Fitting a nanobody to a putative Protochlamydia toxin

This site on the putative addiction module toxin from Protochlamydia mixes oily and charged chemistry. Tyrosine, valine and leucine side chains lie among lysines and arginine on a helical surface that runs into a polar loop. A binder has to cover the nonpolar groups without stranding the charges beside them. All structures and binding effects described here come from computation, not from experiment.

The target sequence is: MKRYKLKFDCDLKKILSKIPKYDGVLLRKRMTLLEEDPRPNGALKLKGQDNSYRIRCGKYRIIYEIKDNELIVLIIDVDSRKDVYKGL

The starting nanobody, numbered sequentially along its chain, is: QVQLVESGGGLVQPGGSLRLSCAASGSGFSKYPMGWYRQAPGEQRESVASMVDPREIYYADSVKGRFTISRDNAKNTVALQMNSLKPEDTAVYYCHAIRLTPRSADDYWGQGTQVTVSS

Predicted complex (target, then binder):
């Protein structure tokens, strides 16, 4: 299996500083696993000309681009899903 | 497949203590990051105390020094000892586990247990 390198096109430190610490730890672990498999189960390819995807981790979504020729996963953004776990 | 069942909630006076317990079923329990979240009426669910492994424990600032998370792998349980309880701690408390692999991220939630701190 090819191994990708994780890179960031966002201010991850600033993003994670606004998120509860444990949620941030889980997000970082999920991002790191993209180095081993950039197209995991549940990855949604976003419409458009770029090779961008979205995955879930808890109540958050990670938006990233896969650069297959360079073996790079580029993290573009993290946003919160509307309270999907409320009422589960 | 993991199933989580919480117990130990109830009504307690300010300054009192409660011990929540979460029984987990299924294999590989010790491999999952686990923790406790809480949700007060009209608010978002928030992390309270979490354990990735015995040396990687996280607490919300509002509960540090009052709450202690522990795990007993022999009994497949995770517990939350809550001391010096305040009315602000009133919420439904949920046990949470997440299985993280390169292929997937699977959340497991308990049904929740009510904690009410009132005079």

At the outset, the binder's CDR1, CDR2 and framework gather around target Tyr22, while CDR3 reaches from target Leu26 to Asp37 and Asn41. Each mutant is compared with the parent sequence, meaning the best design up to that point.

The first mutant has tryptophan in place of Pro33 in CDR1 and is predicted to bind better. Proline touches target Tyr22 and Leu26. The broad indole keeps both and adds Val25 and Lys29, although binder Val52 loses its contact with that lysine. Fuller coverage of the helix probably helps, and Trp33 joins the parent sequence.

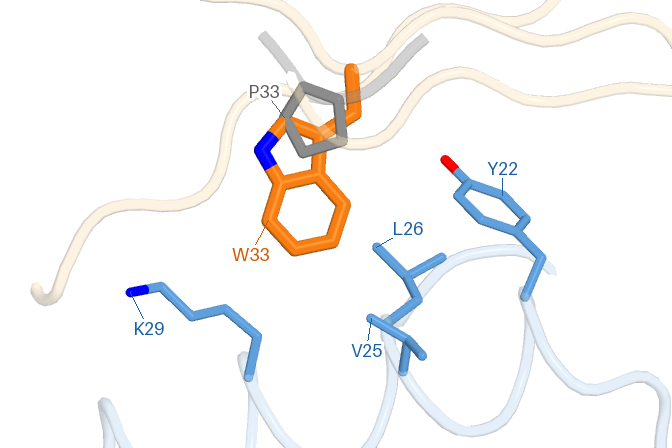
Tryptophan in place of Pro33 beside target Tyr22, Val25, Leu26 and Lys29, with the old side chain gray, the new one orange and target residues blue. Each close-up shows one of several predicted models, with close polar atoms joined by dashes; a bond that most other predictions lack is treated as absent in the text.

Histidine in place of Pro102 in CDR3 ranks worse. Proline rests on target Leu33 and Glu36, whereas histidine lies against Glu36 and Asp37. Binder Ala105 gains contact with target Arg30, but the larger, polar ring may fit this spot poorly, and proline stays.

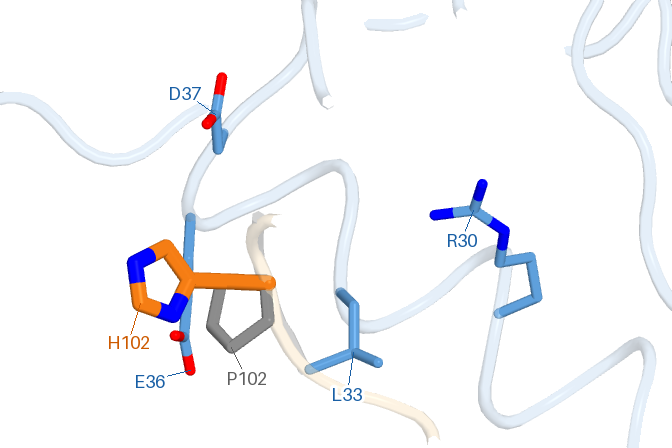
Histidine in place of Pro102, with target Arg30, Leu33, Glu36 and Asp37.

Threonine in place of Arg103 in CDR3 is predicted to weaken binding severely. Arginine forms a salt bridge with target Asp37 and hydrogen bonds to Asn41, one of them between backbones. With threonine, no reliable binding arrangement emerges. Its short, neutral side chain presumably cannot take over the link to the aspartate.

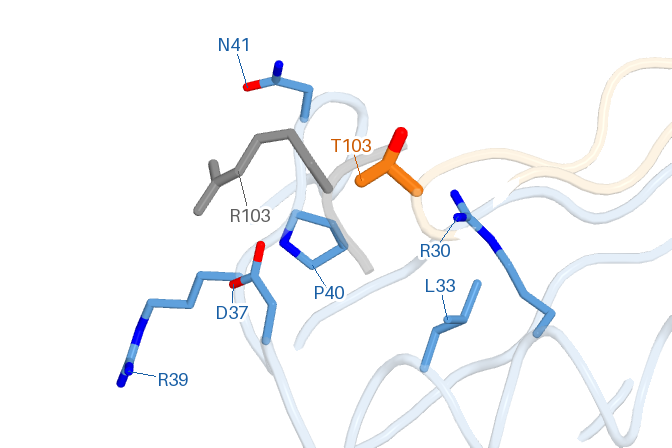
Threonine in place of Arg103, with target Asp37, Arg39, Pro40 and Asn41.

With leucine in place of Trp33, predicted binding is about the same. Leucine keeps only target Lys29 among tryptophan's partners, while binder Ala105 picks up target Arg30. The contacts do not explain why so much lost coverage costs so little. The parent sequence retains tryptophan.

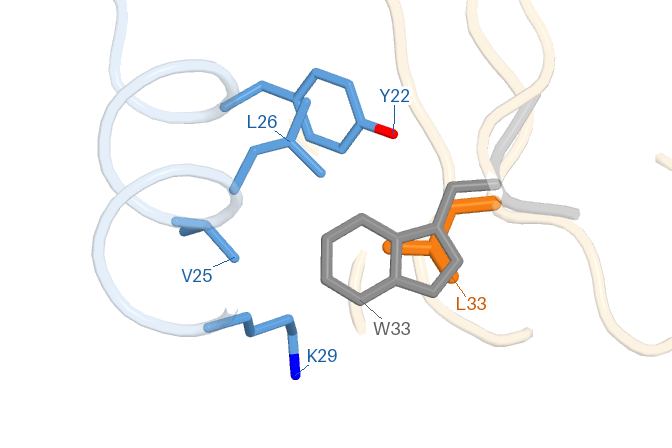
Leucine in place of Trp33, with target Tyr22, Val25, Leu26 and Lys29.

Proline in place of Leu100 in CDR3 is predicted to impair binding. Leucine lies against target Leu26 and Lys29, but proline only grazes Leu33, and the nanobody shifts on the target. A shorter reach and a constrained backbone could both contribute.

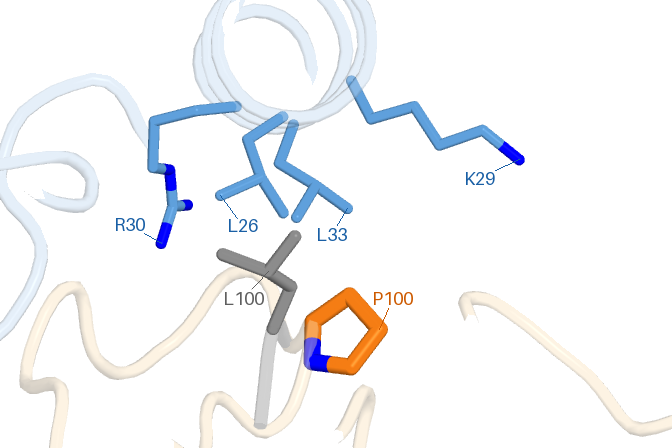
Proline in place of Leu100, with target Leu26, Lys29, Arg30 and Leu33.

The mutant with phenylalanine in place of Thr101 ranks far worse. This CDR3 threonine only brushes target Arg30 and Leu33, yet the swap leaves no dependable model of the complex. There may be no room for a bulky ring, however light the original contact.

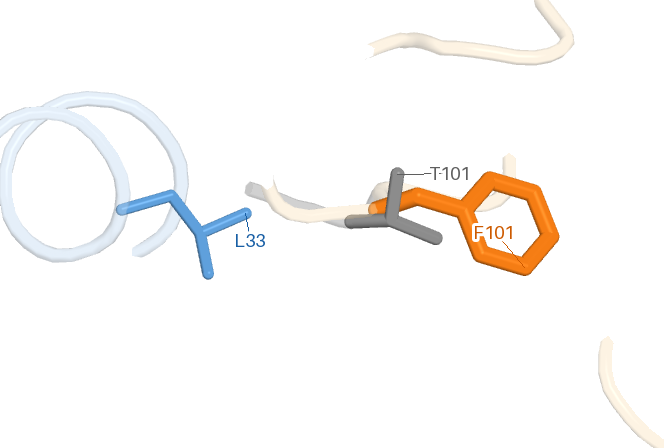
Phenylalanine in place of Thr101, with target Leu33.

Histidine in place of Arg103 leaves the ranking essentially unchanged. The salt bridge goes, but histidine rests against target Asp37, hydrogen bonds to it and keeps the backbone bond with Asn41. Binder Thr101 and Ser104 add hydrogen bonds involving backbone to target Arg30, and Ala105 adds one to Asn41. Neutral hydrogen bonding can apparently substitute for the ion pair, though arginine is retained.

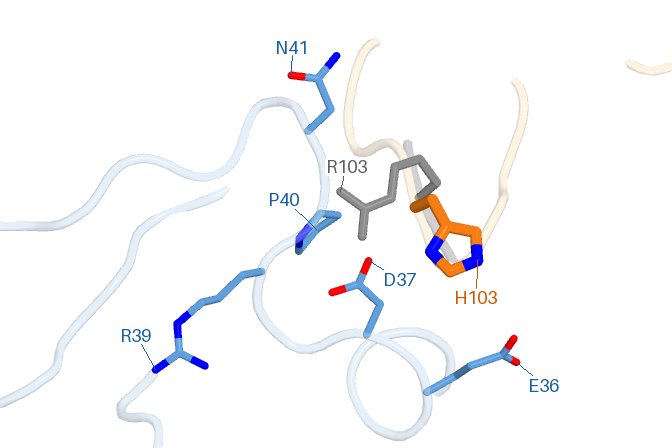
Histidine in place of Arg103, with target Glu36, Asp37, Arg39 and Asn41.

Phenylalanine in place of Glu56 in CDR2 is predicted to bind worse. Glutamate skims target Val25, while the ring finds no lasting partner. Binder Ser104 gains a hydrogen bond to target Arg30, but binder Tyr58 loses Val25, so the swap may disturb its neighbor's packing.

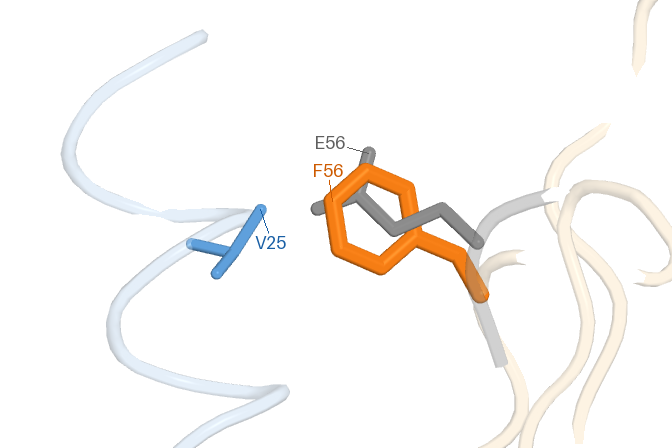
Phenylalanine in place of Glu56, with target Val25.

Tyrosine in place of Ser104 in CDR3 also ranks worse. Serine lightly touches target Arg30, Pro40 and Asn41. Tyrosine settles against Asn41, and binder Arg103 gains a hydrogen bond to the backbone of target Arg39. These gains leave the decline unexplained, and serine stays.

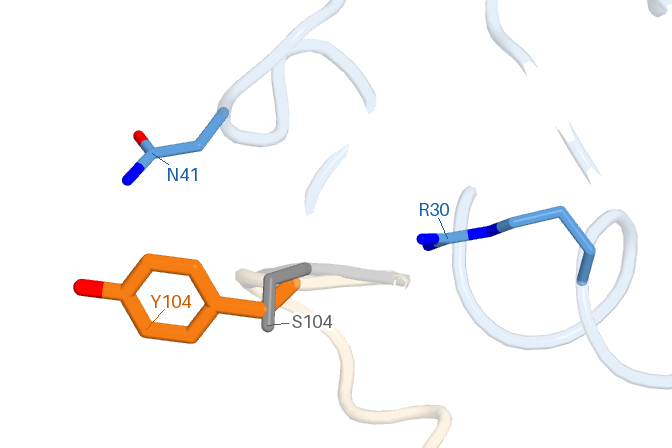
Tyrosine in place of Ser104, with target Arg30 and Asn41.

Histidine in place of Tyr58 in CDR2 is predicted to bind far worse. Tyrosine spans target Lys21, Tyr22 and Val25. Histidine keeps the first two but misses the valine, and a new contact between binder Ala105 and target Arg30 does not compensate. This patch seems to need the larger, less polar ring.

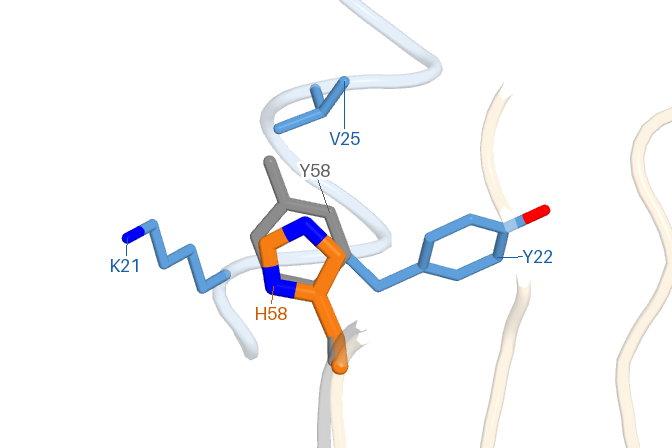
Histidine in place of Tyr58, with target Lys21, Tyr22 and Val25.

Valine in place of Pro102, combined with tyrosine in place of Ser104, is predicted to weaken binding. Valine keeps target Glu36 but trades Leu33 for Asp37, while Tyr104 and binder Thr101 form backbone hydrogen bonds with target Arg30. Since the tyrosine swap ranks worse alone, valine cannot be singled out. Neither is kept.

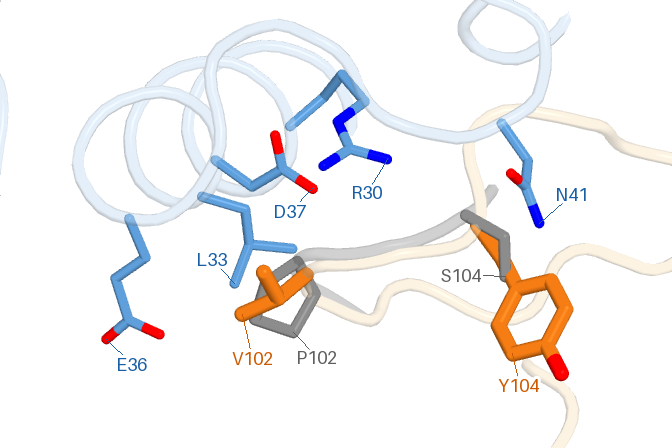
Valine in place of Pro102 and tyrosine in place of Ser104, with target Arg30, Leu33, Glu36, Asp37 and Asn41.

Glutamate in place of Asp107 in CDR3 is predicted to improve binding. Aspartate just reaches target Gly58, and the longer acid has no stable target contact. Elsewhere, binder Gln44 meets target Lys82, and binder Arg103 hydrogen bonds to the backbone of target Arg39. The benefit may be indirect, and Glu107 is carried forward.

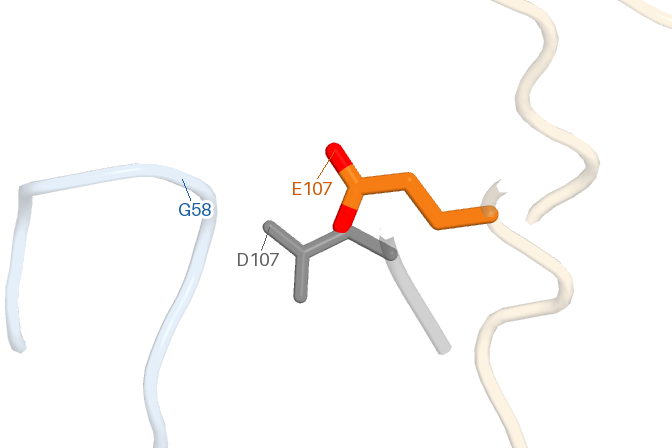
Glutamate in place of Asp107, with target Gly58.

A CDR1 mutant with aspartate in place of Lys31 and tyrosine in place of Trp33 ranks about level with the parent sequence. Neither residue at position 31 holds a target contact, and Tyr33 covers only target Leu26. Binder Tyr37 gains a hydrogen bond to target Asp23 and Ala105 meets target Arg30, while the binder's Gln44 and Pro102 lose links to Lys82 and Arg30, respectively. These changes may offset one another, and the pair is set aside.

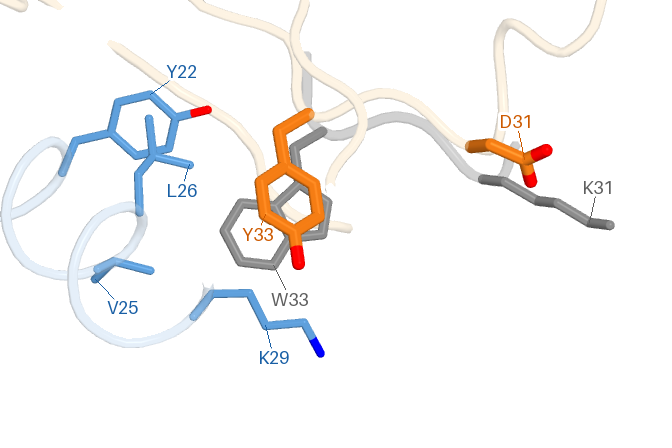
Aspartate in place of Lys31 and tyrosine in place of Trp33, with target Tyr22, Val25, Leu26 and Lys29.

Arginine in place of Pro102, together with tyrosine in place of Ser104, is predicted to impair binding sharply. Arginine keeps target Glu36 but loses proline's contact with Leu33 and its backbone hydrogen bond to Arg30. Tyrosine, like serine, only brushes target Arg30 and Asn41, and binder Arg103 loses its bond to target Arg39. Two large side chains may crowd the loop, though their shares of the loss are unclear.

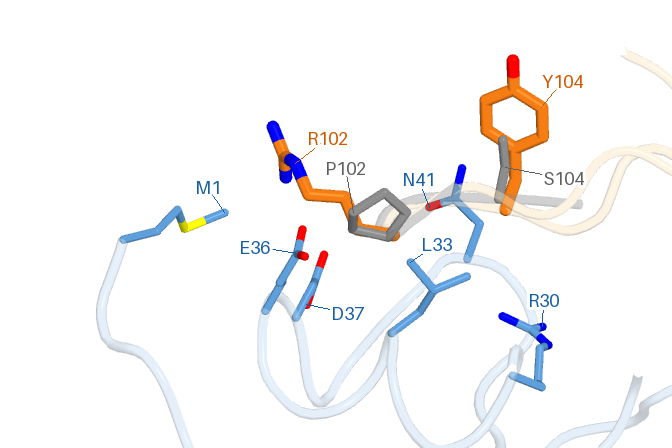
Arginine in place of Pro102 and tyrosine in place of Ser104, with target Arg30, Leu33, Glu36, Asp37 and Asn41.

Aspartate in place of Arg103 ranks far worse. Arginine ties together target Asp37, Arg39 and Asn41, whereas the mutant yields no trustworthy placement. The swap would set a short, negative side chain near target Asp37, plausibly turning attraction into repulsion.

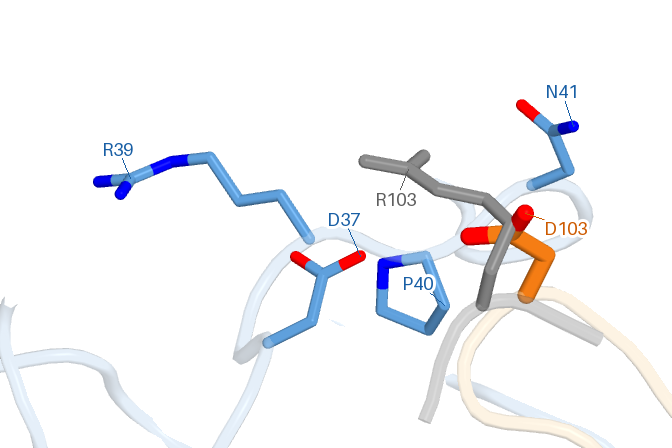
Aspartate in place of Arg103, with target Asp37, Arg39, Pro40 and Asn41.

Threonine in place of Ala105 in CDR3 is predicted to strengthen binding. Alanine has no persistent contact in the parent sequence, while threonine hydrogen bonds to target Arg30, probably through its hydroxyl. Binder Ser104 also bonds to Arg30 and binder Tyr37 to target Asp23, although Gln44 leaves target Lys82. A small polar group appears to suit the arginine, and Thr105 is adopted.

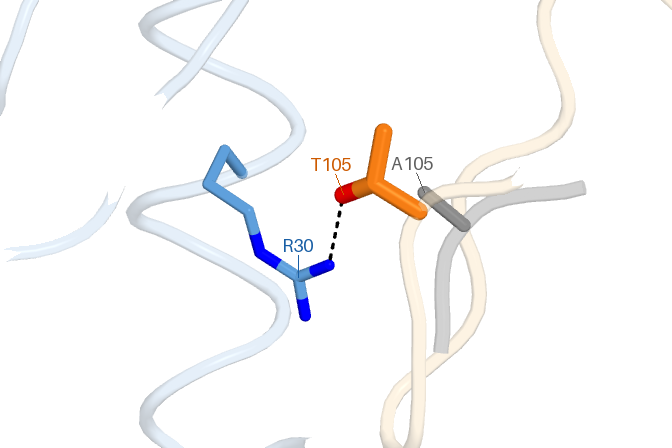
Threonine in place of Ala105, with target Arg30.

The mutant with serine in place of Asp53 in CDR2 and glutamine in place of Leu100 is predicted to bind better. Position 53 makes no steady contact either way. Leucine in this parent sequence lies against target Leu26, Lys29 and Arg30; glutamine keeps the Lys29 packing and hydrogen bonds to the Leu26 backbone. That bond may help, but neither swap is tested alone. Both enter the parent sequence.

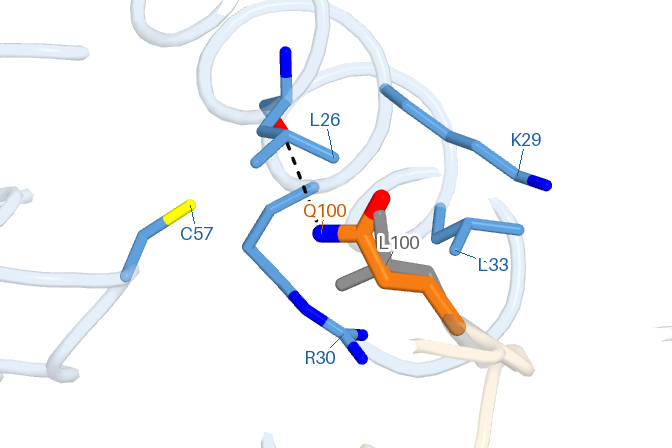
Glutamine in place of Leu100, with target Leu26, Lys29, Arg30 and Leu33.

Serine in place of Pro102 makes little difference to predicted binding. It keeps target Glu36 while giving up Leu33 and the backbone bond to Arg30. Those contacts therefore look dispensable here, and side-chain size may better explain the histidine result at this position. Proline remains.

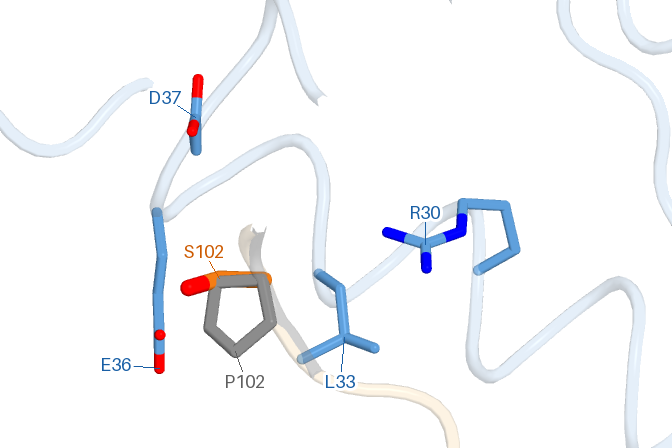
Serine in place of Pro102, with target Arg30, Leu33, Glu36 and Asp37.

Tyrosine in place of Trp33, this time alone, ranks about the same. It keeps target Tyr22, Leu26 and Lys29 and loses Val25. A new hydrogen bond to Lys29, along with binder Gln100 settling against Leu26, may balance the smaller ring. Tryptophan stays.

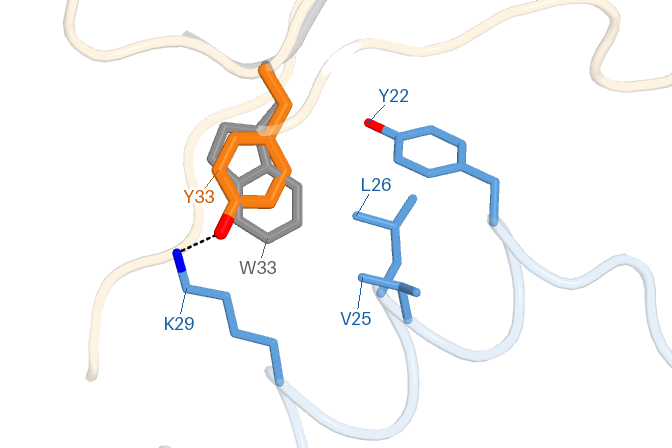
Tyrosine in place of Trp33, with target Tyr22, Val25, Leu26 and Lys29.

The best design overall carries Trp33, Ser53, Gln100, Thr105 and Glu107. It is predicted to bind far better than the starting nanobody, with a confidently modelled interface. Its sequence is: QVQLVESGGGLVQPGGSLRLSCAASGSGFSKYWMGWYRQAPGEQRESVASMVSPREIYYADSVKGRFTISRDNAKNTVALQMNSLKPEDTAVYYCHAIRQTPRSTDEYWGQGTQVTVSS

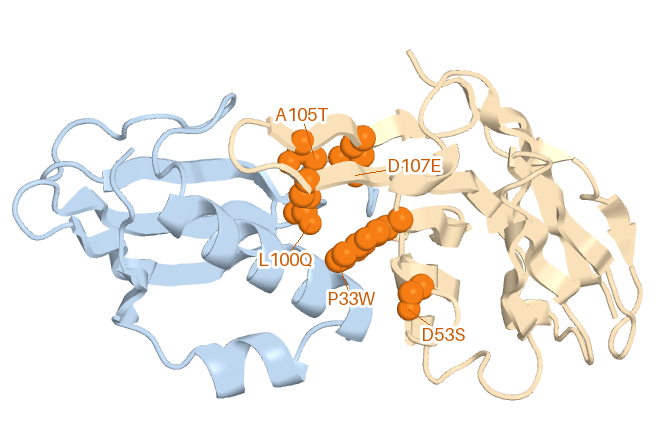
The final complex, with the target pale blue, the binder pale orange and side chains that differ from the start as orange spheres.

Against the helical patch from target Lys21 to Lys29, the predictions favor tyrosine at binder position 58 and a sizeable, largely nonpolar side chain at 33, where leucine and tyrosine do about as well as tryptophan. Binder Tyr37, Ser50 and Ile98 complete the packing around target Tyr22 and Leu26. Position 100 accepts leucine or glutamine, the latter favored in combination with Ser53.

Farther along, the predictions favor hydrogen bonding to target Arg30, through the backbone around binder positions 101, 102 and 104 and through threonine at 105. Position 103 needs a donor that reaches target Asp37, such as arginine or histidine, and glutamate is preferred to aspartate at 107. They disfavor threonine or aspartate at 103, histidine at 58, proline at 100, phenylalanine at 56, and bulky side chains at 101, 102 or 104, where compact residues seem to let CDR3 lie close to the target.